User: The target is a head-tail adaptor protein from Xanthomonadaceae, possibly a single domain of it: MTYTAQQLRHRVTFQRLMQVVDEETGYRTEEWVRVAEAFARMDPMVGRERLLSEAIRSEEVTKFTTRWLDGITPADRLVHRGQFWNMHSVVDVGGLRREMLIYATKI

The starting binder is a nanobody, numbered sequentially along its chain: QVQLQESGGGLVQAGGSLRLSCAASERLSSLYAVGWFRQAPGREREFLAQIEWKSGRTYYAESVKDRTTISRDNAKNTVYLEMNNLNADDTGIYFCAAGRDPRRALFLFNEYWGQGTQVTVSS

The predicted pose of the binder on its target:
Amino acid sequence: MTYTAQQLRHRVTFQRLMQVVDEETGYRTEEWVRVAEAFARMDPMVGRERLLSEAIRSEEVTKFTTRWLDGITPADRLVHRGQFWNMHSVVDVGGLRREMLIYATKI
Amino acid sequence: QVQLQESGGGLVQAGGSLRLSCAASERLSSLYAVGWFRQAPGREREFLAQIEWKSGRTYYAESVKDRTTISRDNAKNTVYLEMNNLNADDTGIYFCAAGRDPRRALFLFNEYWGQGTQVTVSS
């Protein structure tokens, strides 16, 4: 047990870059395809986290907490209310595969 | 309830090719998409390819895009996976998967799964 419904108020989607082929033309394109969605808690970075972020970044970093989703990696991107986010890390909280922490910056 | 059945697995020599078939208990045209996954021993299940039925658009995972083709035959109510230039890392259980709802028939989350067919690549 890690969070409540009120804490998970933000709908997010995860997108993965894939090659897509048009059947009629054979044209190959790359598209960001929605591969998962979840509700998330969004938190500002605090304390020790904030100090490290300020020392090494030029971008805003946001922490997202969601349920564990098998197969999501930092190569995917997160979408929240039309804003794209680069995920720098996806952490299994406590190693229990119940929830994951995502540190991300706006694109 | 859609039942899916894979066929065409077995032993294949390295450098060879595979051609898998996925048959369904109902018309595949009633589904949004049909795709292929695989799972090697000790590894997580991996997406390979998907075809959206109405549009005919096909989607491929980056790791296999250059040697993999997904196709369909509406008359035979069948979806195929062809993969060339096989190596030992391609050994695993191959699954057909499908969904009716576009919100749920996505690459990681499919409503219907076949039993799987074993593919073993030998040197």
């Amino acid at each position: 047990m890690t969070y409540t419904a009120q804490q998970l108020r933000h709908r997010v989607t995860f997108q993965r870059l894939m090659q897509v082929v048009d059947e009629e033309t054979g044209y190959r394109t790359e598209e960001w395809v929605r591969v998962a969605e979840a509700f998330a808690r969004m938190d500002p970075m605090v304390g020790r986290e904030r100090l490290l972020s300020e020392a090494i970044r030029s971008e805003e970093v946001t922490k997202f907490t969601t349920r564990w989703l098998d197969g999501i990696t930092p190569a995917d991107r997160l979408v929240h209310r039309g804003q794209f986010w680069n995920m720098h890390s996806v952490v299994d909280v406590g190693g229990l595969r119940r929830e994951m922490l995502i540190y991300a910056t706006k694109i | 309830q859609v039942q899916l059945q894979e066929s065409g697995g077995g032993l294949v020599q390295a450098g060879g090719s595979l051609r898998l078939s996925c048959a369904a208990s109902e018309r595949l045209s009633s589904l949004y998409a049909v795709g292929w996954f695989r799972q090697a021993p000790g590894r997580e299940r991996e997406f390979l390819a998907q075809i959206e039925w109405k549009s005919g658009r096909t989607y491929y995972a980056e790791s296999v895009k250059d040697r993999t083709t997904i196709s369909r035959d509406n008359a035979k109510n069948t979806v195929y996976l062809e993969m060339n230039n096989l190596n030992a890392d391609d050994t695993g259980i191959y699954f057909c998967a499908a969904g009716r709802d576009p919100r749920r028939a996505l690459f990681l989350f499919n409503e219907y799964w076949g039993q799987g067919t074993q593919v073993t690549v030998s040197s």

Advisor: Every structure and outcome here is a computed prediction, and none has been confirmed by experiment.

User: The first trial is Y59F, in the binder's CDR2, where the tyrosine rests against target V20 and V33. What happens?

Advisor: Predicted affinity falls, and the variant has no reliable modelled position on the target. Only a hydroxyl is removed, and it makes no evident hydrogen bond to the target, so the contacts don't explain the loss. The starting design remains the parent sequence, on which the next substitution is made.

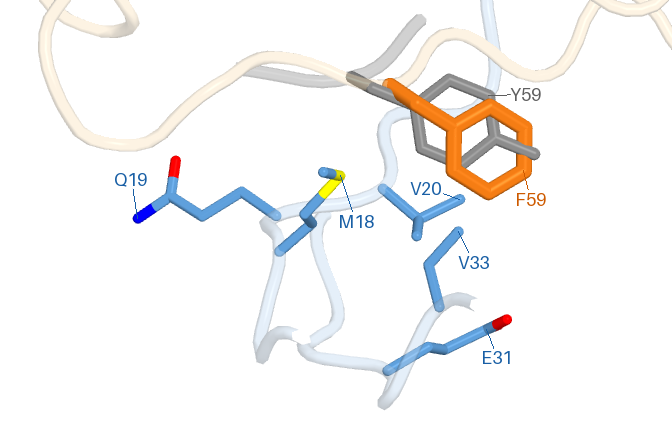
Y59F near target M18, V20 and V33, with the old side chain gray, the new one orange and target residues blue. Here and below, any dashes link polar atoms that lie close in one sampled model; some don't hold up in repeat predictions, and the text doesn't count them.

User: What about Y59Q, at the same site beside the two target valines?

Advisor: This is predicted to be damaging, and the binder's placement is again uncertain. Glutamine can form hydrogen bonds, but it probably covers the valines less well than a broad aromatic ring.

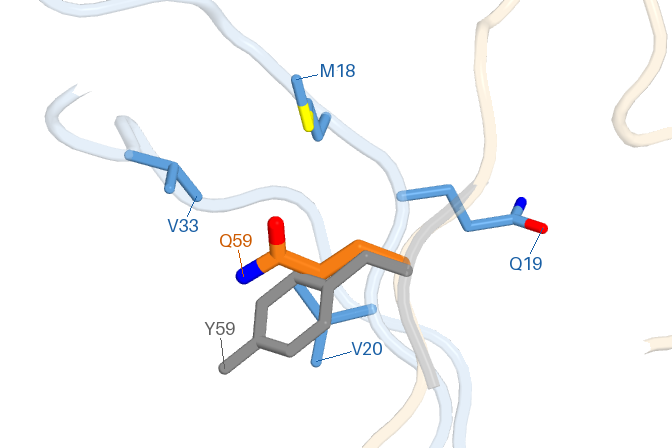
Y59Q laid onto the earlier design's pose, near target M18, Q19, V20 and V33.

User: In CDR3, binder L106 lies against target R34. How does L106T fare?

Advisor: It brings a predicted loss, with no dependable model of the complex. Threonine is shorter and more polar, so it may suit the hydrocarbon stem of the arginine less well, though no modelled contact confirms that.

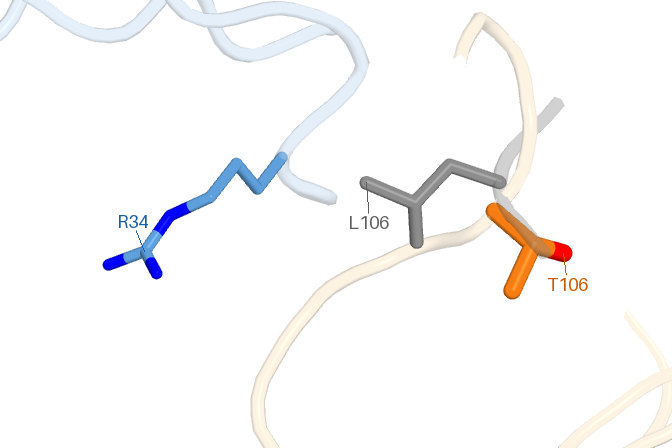
L106T beside target R34.

User: R103K/F107Y changes two CDR3 residues. Binder R103 just grazes target R34, while F107 sits on target M18, V33 and V35. What is the result?

Advisor: Predicted affinity falls, and the binder finds no convincing placement. Both substitutions look conservative, but tyrosine brings a hydroxyl to a nonpolar patch and lysine offers fewer hydrogen bonds than arginine. Either could be responsible.

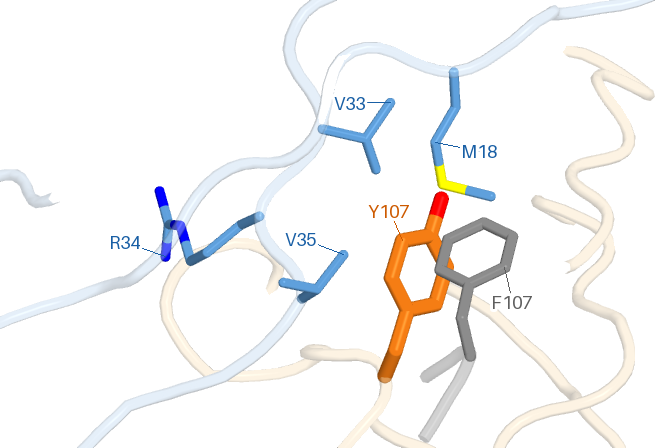
F107Y among target M18, V33, R34 and V35.

User: Back in CDR2, binder T58 pairs its backbone with that of target V21, and its side chain also hydrogen-bonds to that backbone. What does T58M do?

Advisor: Predicted affinity rises sharply, and this variant becomes the parent sequence. Methionine gives up the side-chain hydrogen bond but keeps the backbone pairing, and it lies across target V21 and E23. Binder G56 also gains a backbone hydrogen bond with E23. The long, flexible side chain probably buries more surface and helps CDR2 pair further along the edge of the target strand.

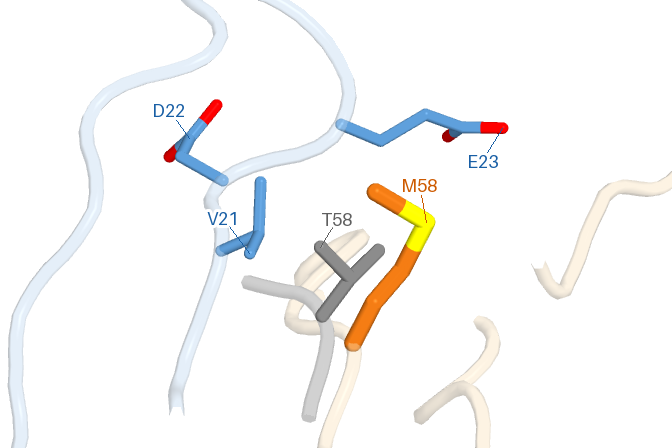
T58M alongside target V21, D22 and E23.

User: Next is P102I/L108P in CDR3. In the new parent sequence, P102 only brushes target R34, and L108 has light contact with target V35 and A36.

Advisor: The pair is predicted to be damaging. Binder P108 settles against target V35 and binder E44 against target D70, but I102 makes no lasting contact and binder F107 loses target V33. Moving a proline from one site to another may reshape the loop, though the two effects can't be separated.

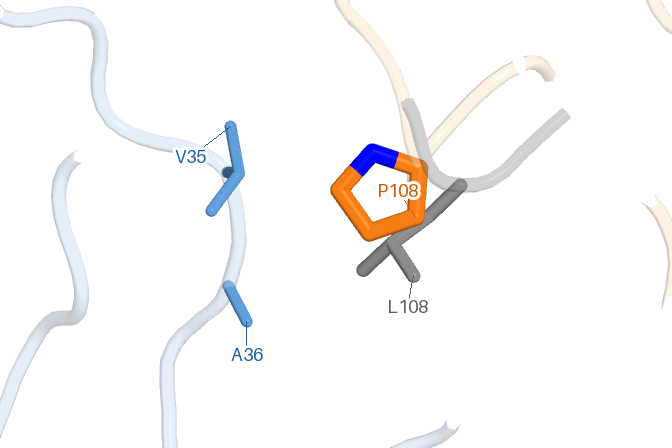
L108P next to target V35 and A36.

User: What about M58I/R103M? Binder M58 pairs with the target V21 backbone and covers V21 and E23, while binder R103 skims target R34.

Advisor: The result is a large predicted loss. Both new residues keep the old contacts, and binder I51 even gains one with target E23. However, binder F47 leaves target M18, binder Y60 loses its backbone hydrogen bond with target Q19, and binder E62 moves away from target E30. Branched isoleucine might tilt the strand pairing, but R103M could also contribute.

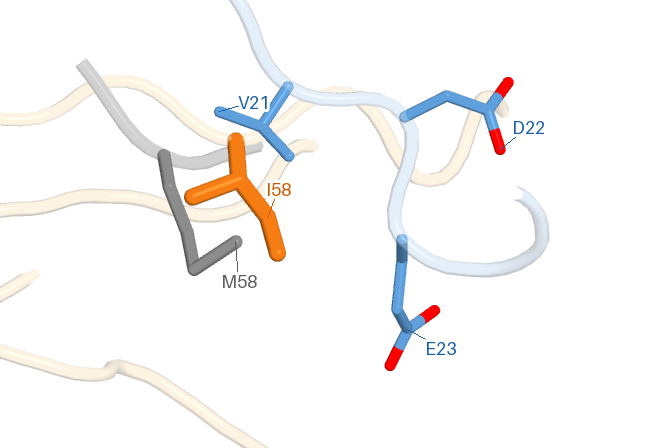
M58I alongside target V21, D22 and E23.

User: R57P/Y59F lies wholly in CDR2. Binder R57 leans on target V20 and forms a salt bridge with target E31, and Y59 now covers target M18, V20 and V33. How does it do?

Advisor: Predicted affinity falls steeply, leaving no trustworthy model of the complex. Y59F already gives a predicted loss alone in the starting design. Proline may add to that by constraining the backbone beside the strand pairing.

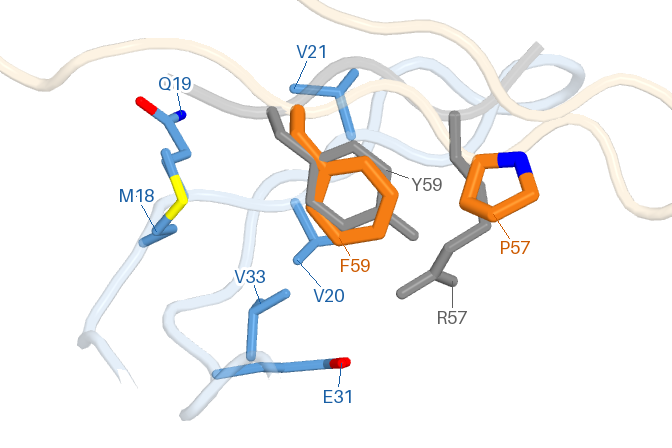
R57P and Y59F near target M18, V20, V21, E31 and V33.

User: And R57D/F107Y? That replaces the binder's arginine by target V20 and E31, and its phenylalanine on target M18, V33 and V35.

Advisor: It is predicted to be highly damaging, and the binding mode is unresolved. Aspartate would put a negative charge near target E31, plausibly turning attraction into repulsion. F107Y has now appeared in two losing pairs, but neither isolates it.

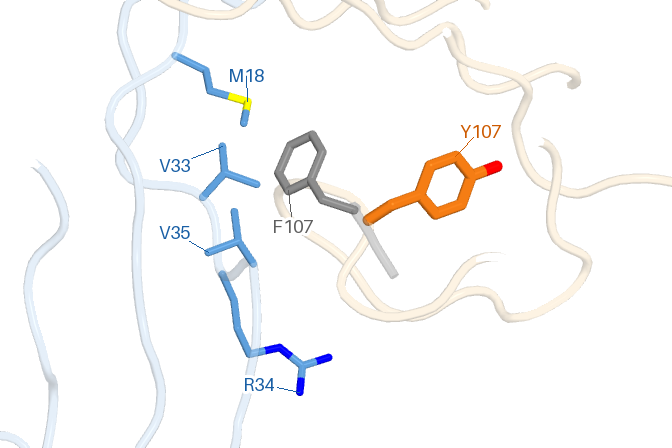
F107Y laid onto the earlier design's pose, near target M18, V33, R34 and V35.

User: L106V/F107E alters neighbors in CDR3. Binder L106 now has only marginal contact with target R34, and F107 still covers the nonpolar M18, V33 and V35 patch. What follows?

Advisor: Predicted affinity is about unchanged, and the parent sequence stays. V106 brushes target R34, V35 and A36, E107 only grazes V35, and binder E44 gains contact with target D70. Replacing a well-packed ring with a charge might be expected to cost more. The result suggests that F107 is not essential, at least alongside V106.

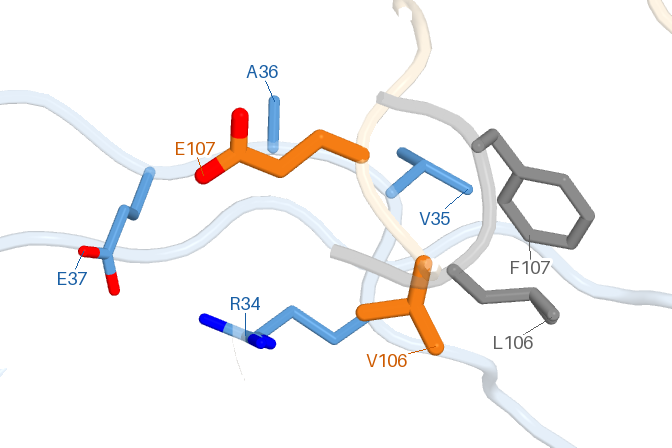
L106V and F107E, with the old binder laid onto the new pose, near target R34, V35, A36 and E37.

User: How about M58T/A105S? Binder M58 spans target V21 and E23, whereas A105 in CDR3 has no consistent contact with the target.

Advisor: Predicted affinity drops a long way, with no reliable placement of the binder. Restoring threonine undoes the earlier predicted gain, which probably accounts for much of the drop. A105S may contribute too.

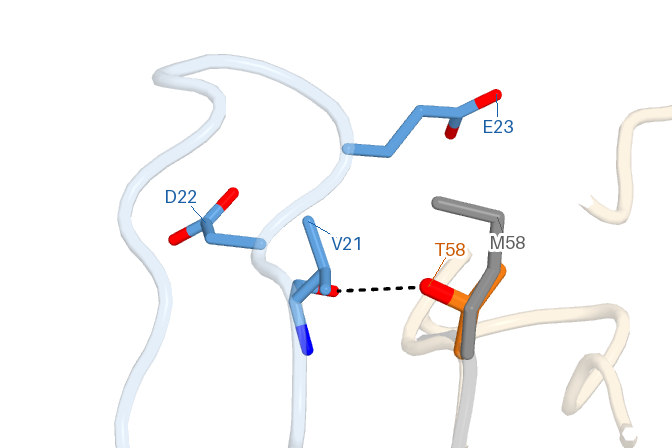
M58T beside target V21, D22 and E23.

User: M58T/R103K pairs the same reversion, by target V21 and E23, with a change to the binder arginine that grazes target R34. What is predicted?

Advisor: A large loss, again with an uncertain pose. Lysine preserves the positive charge but evidently does not make up for losing methionine. Together with the previous trial, this supports the importance of M58.

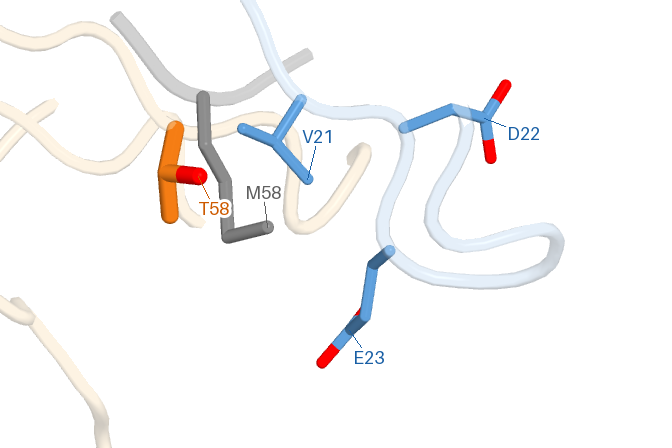
M58T near target V21, D22 and E23.

User: Then comes Y59E/L108V. Binder Y59 rests on target M18, V20 and V33, and binder L108 lightly touches target V35 and A36.

Advisor: These substitutions are predicted to be very damaging, and no convincing complex emerges. Glutamate would bring a charge to a hydrophobic patch, which makes it the likelier cause given the other results at 59. The cost of shortening L108 is unknown.

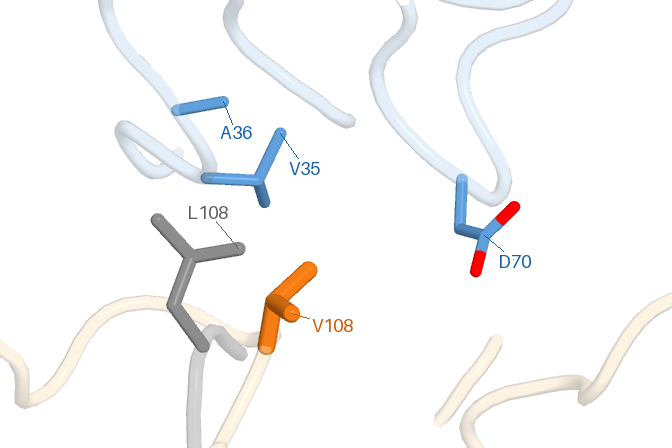
L108V laid onto the earlier design's pose, near target V35, A36 and D70.

User: What does R57V do alone, replacing the binder residue that contacts target V20 and forms the salt bridge to E31?

Advisor: It is predicted to be tolerated, with no real change, so the parent sequence keeps R57. Valine makes only light contact with target V20 and V21, and the salt bridge is gone. That charge pair therefore seems dispensable, perhaps because valine suits a strand-like backbone and nonpolar neighbors.

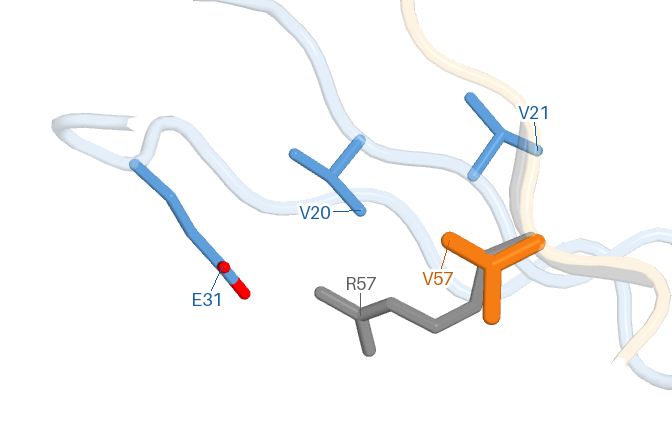
R57V near target V20, V21 and E31.

User: And R57N, at that same position by target V20 and E31?

Advisor: Here predicted affinity falls heavily, and the binder's position becomes doubtful. Valine also lacks the salt bridge, so its absence is not a sufficient explanation. Arginine's long stem and valine both offer hydrocarbon to target V20, which short, polar asparagine probably cannot match.

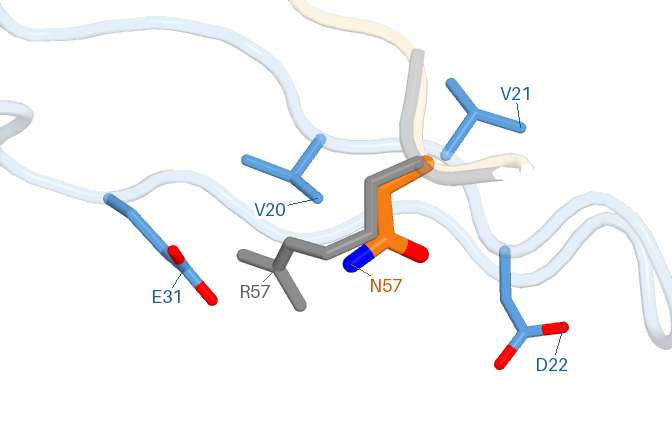
R57N near target V20, V21, D22 and E31.

User: G56L/Y59P is another CDR2 pair. Binder G56 has a backbone hydrogen bond with target E23, and Y59 covers target M18, V20 and V33. How does it fare?

Advisor: It gives a large predicted loss. L56 keeps the hydrogen bond and adds side-chain contact with E23, but P59 reaches only V20. Uncovering M18 and V33 is a plausible cause, although leucine could also strain a backbone shape that glycine allows.

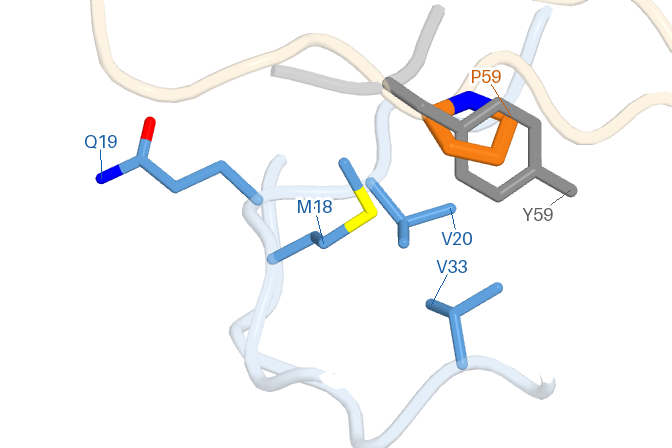
Y59P near target M18, Q19, V20 and V33.

User: What about L106Y/F109W in CDR3? Binder L106 hardly reaches target R34, and F109 has no stable target contact in the parent sequence.

Advisor: The pair is predicted to be advantageous, and it is carried forward. Neither aromatic residue makes a lasting contact with the target, so direct contacts don't explain the gain, and neither can be credited alone. They may help shape the loop: in this model, binder R103 has a backbone hydrogen bond to target R34, A105 lies against target R34 and V35, and L108 against target V35, G71 and I72.

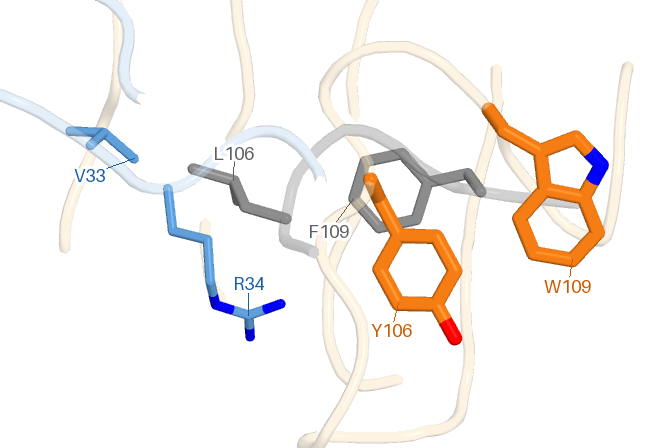
L106Y and F109W near target V33 and R34.

User: Which design is best overall?

Advisor: The best carries T58M/L106Y/F109W, with a confidently modelled interface and far higher predicted affinity than the start: QVQLQESGGGLVQAGGSLRLSCAASERLSSLYAVGWFRQAPGREREFLAQIEWKSGRMYYAESVKDRTTISRDNAKNTVYLEMNNLNADDTGIYFCAAGRDPRRAYFLWNEYWGQGTQVTVSS

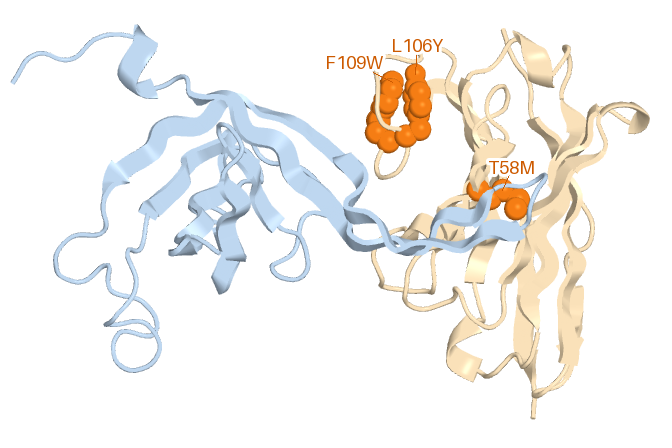
The whole final complex, with the target pale blue, the binder pale orange and side chains that differ from the start as orange spheres.

User: What does this target want from a binder?

Advisor: The predictions favor backbone pairing along the target's Q19 to E23 stretch, through binder G56, M58 and Y60. Position 58 does best with long, unbranched methionine lying over target V21 and E23. Position 59 favors tyrosine on the M18, V20 and V33 patch, since every variant replacing it shows a predicted loss. Position 57 accepts arginine or valine, suggesting that hydrocarbon near target V20 matters more than the salt bridge.

CDR3 covers the target around R34 and V35 and appears more adaptable. The predictions favor Y106 and W109 together, while F107 sits on nonpolar residues but is replaceable in at least one combination. The modelled framework adds salt bridges from binder E44, K65 and R72 to target R97, E30 and E23 respectively, though no trial tests them.

The predictions argue against threonine at 58 or 106, asparagine at 57, and phenylalanine or glutamine at 59. Isoleucine at 58, aspartate at 57 and new prolines in either loop also look unfavorable, with less certainty because each appears only alongside another substitution.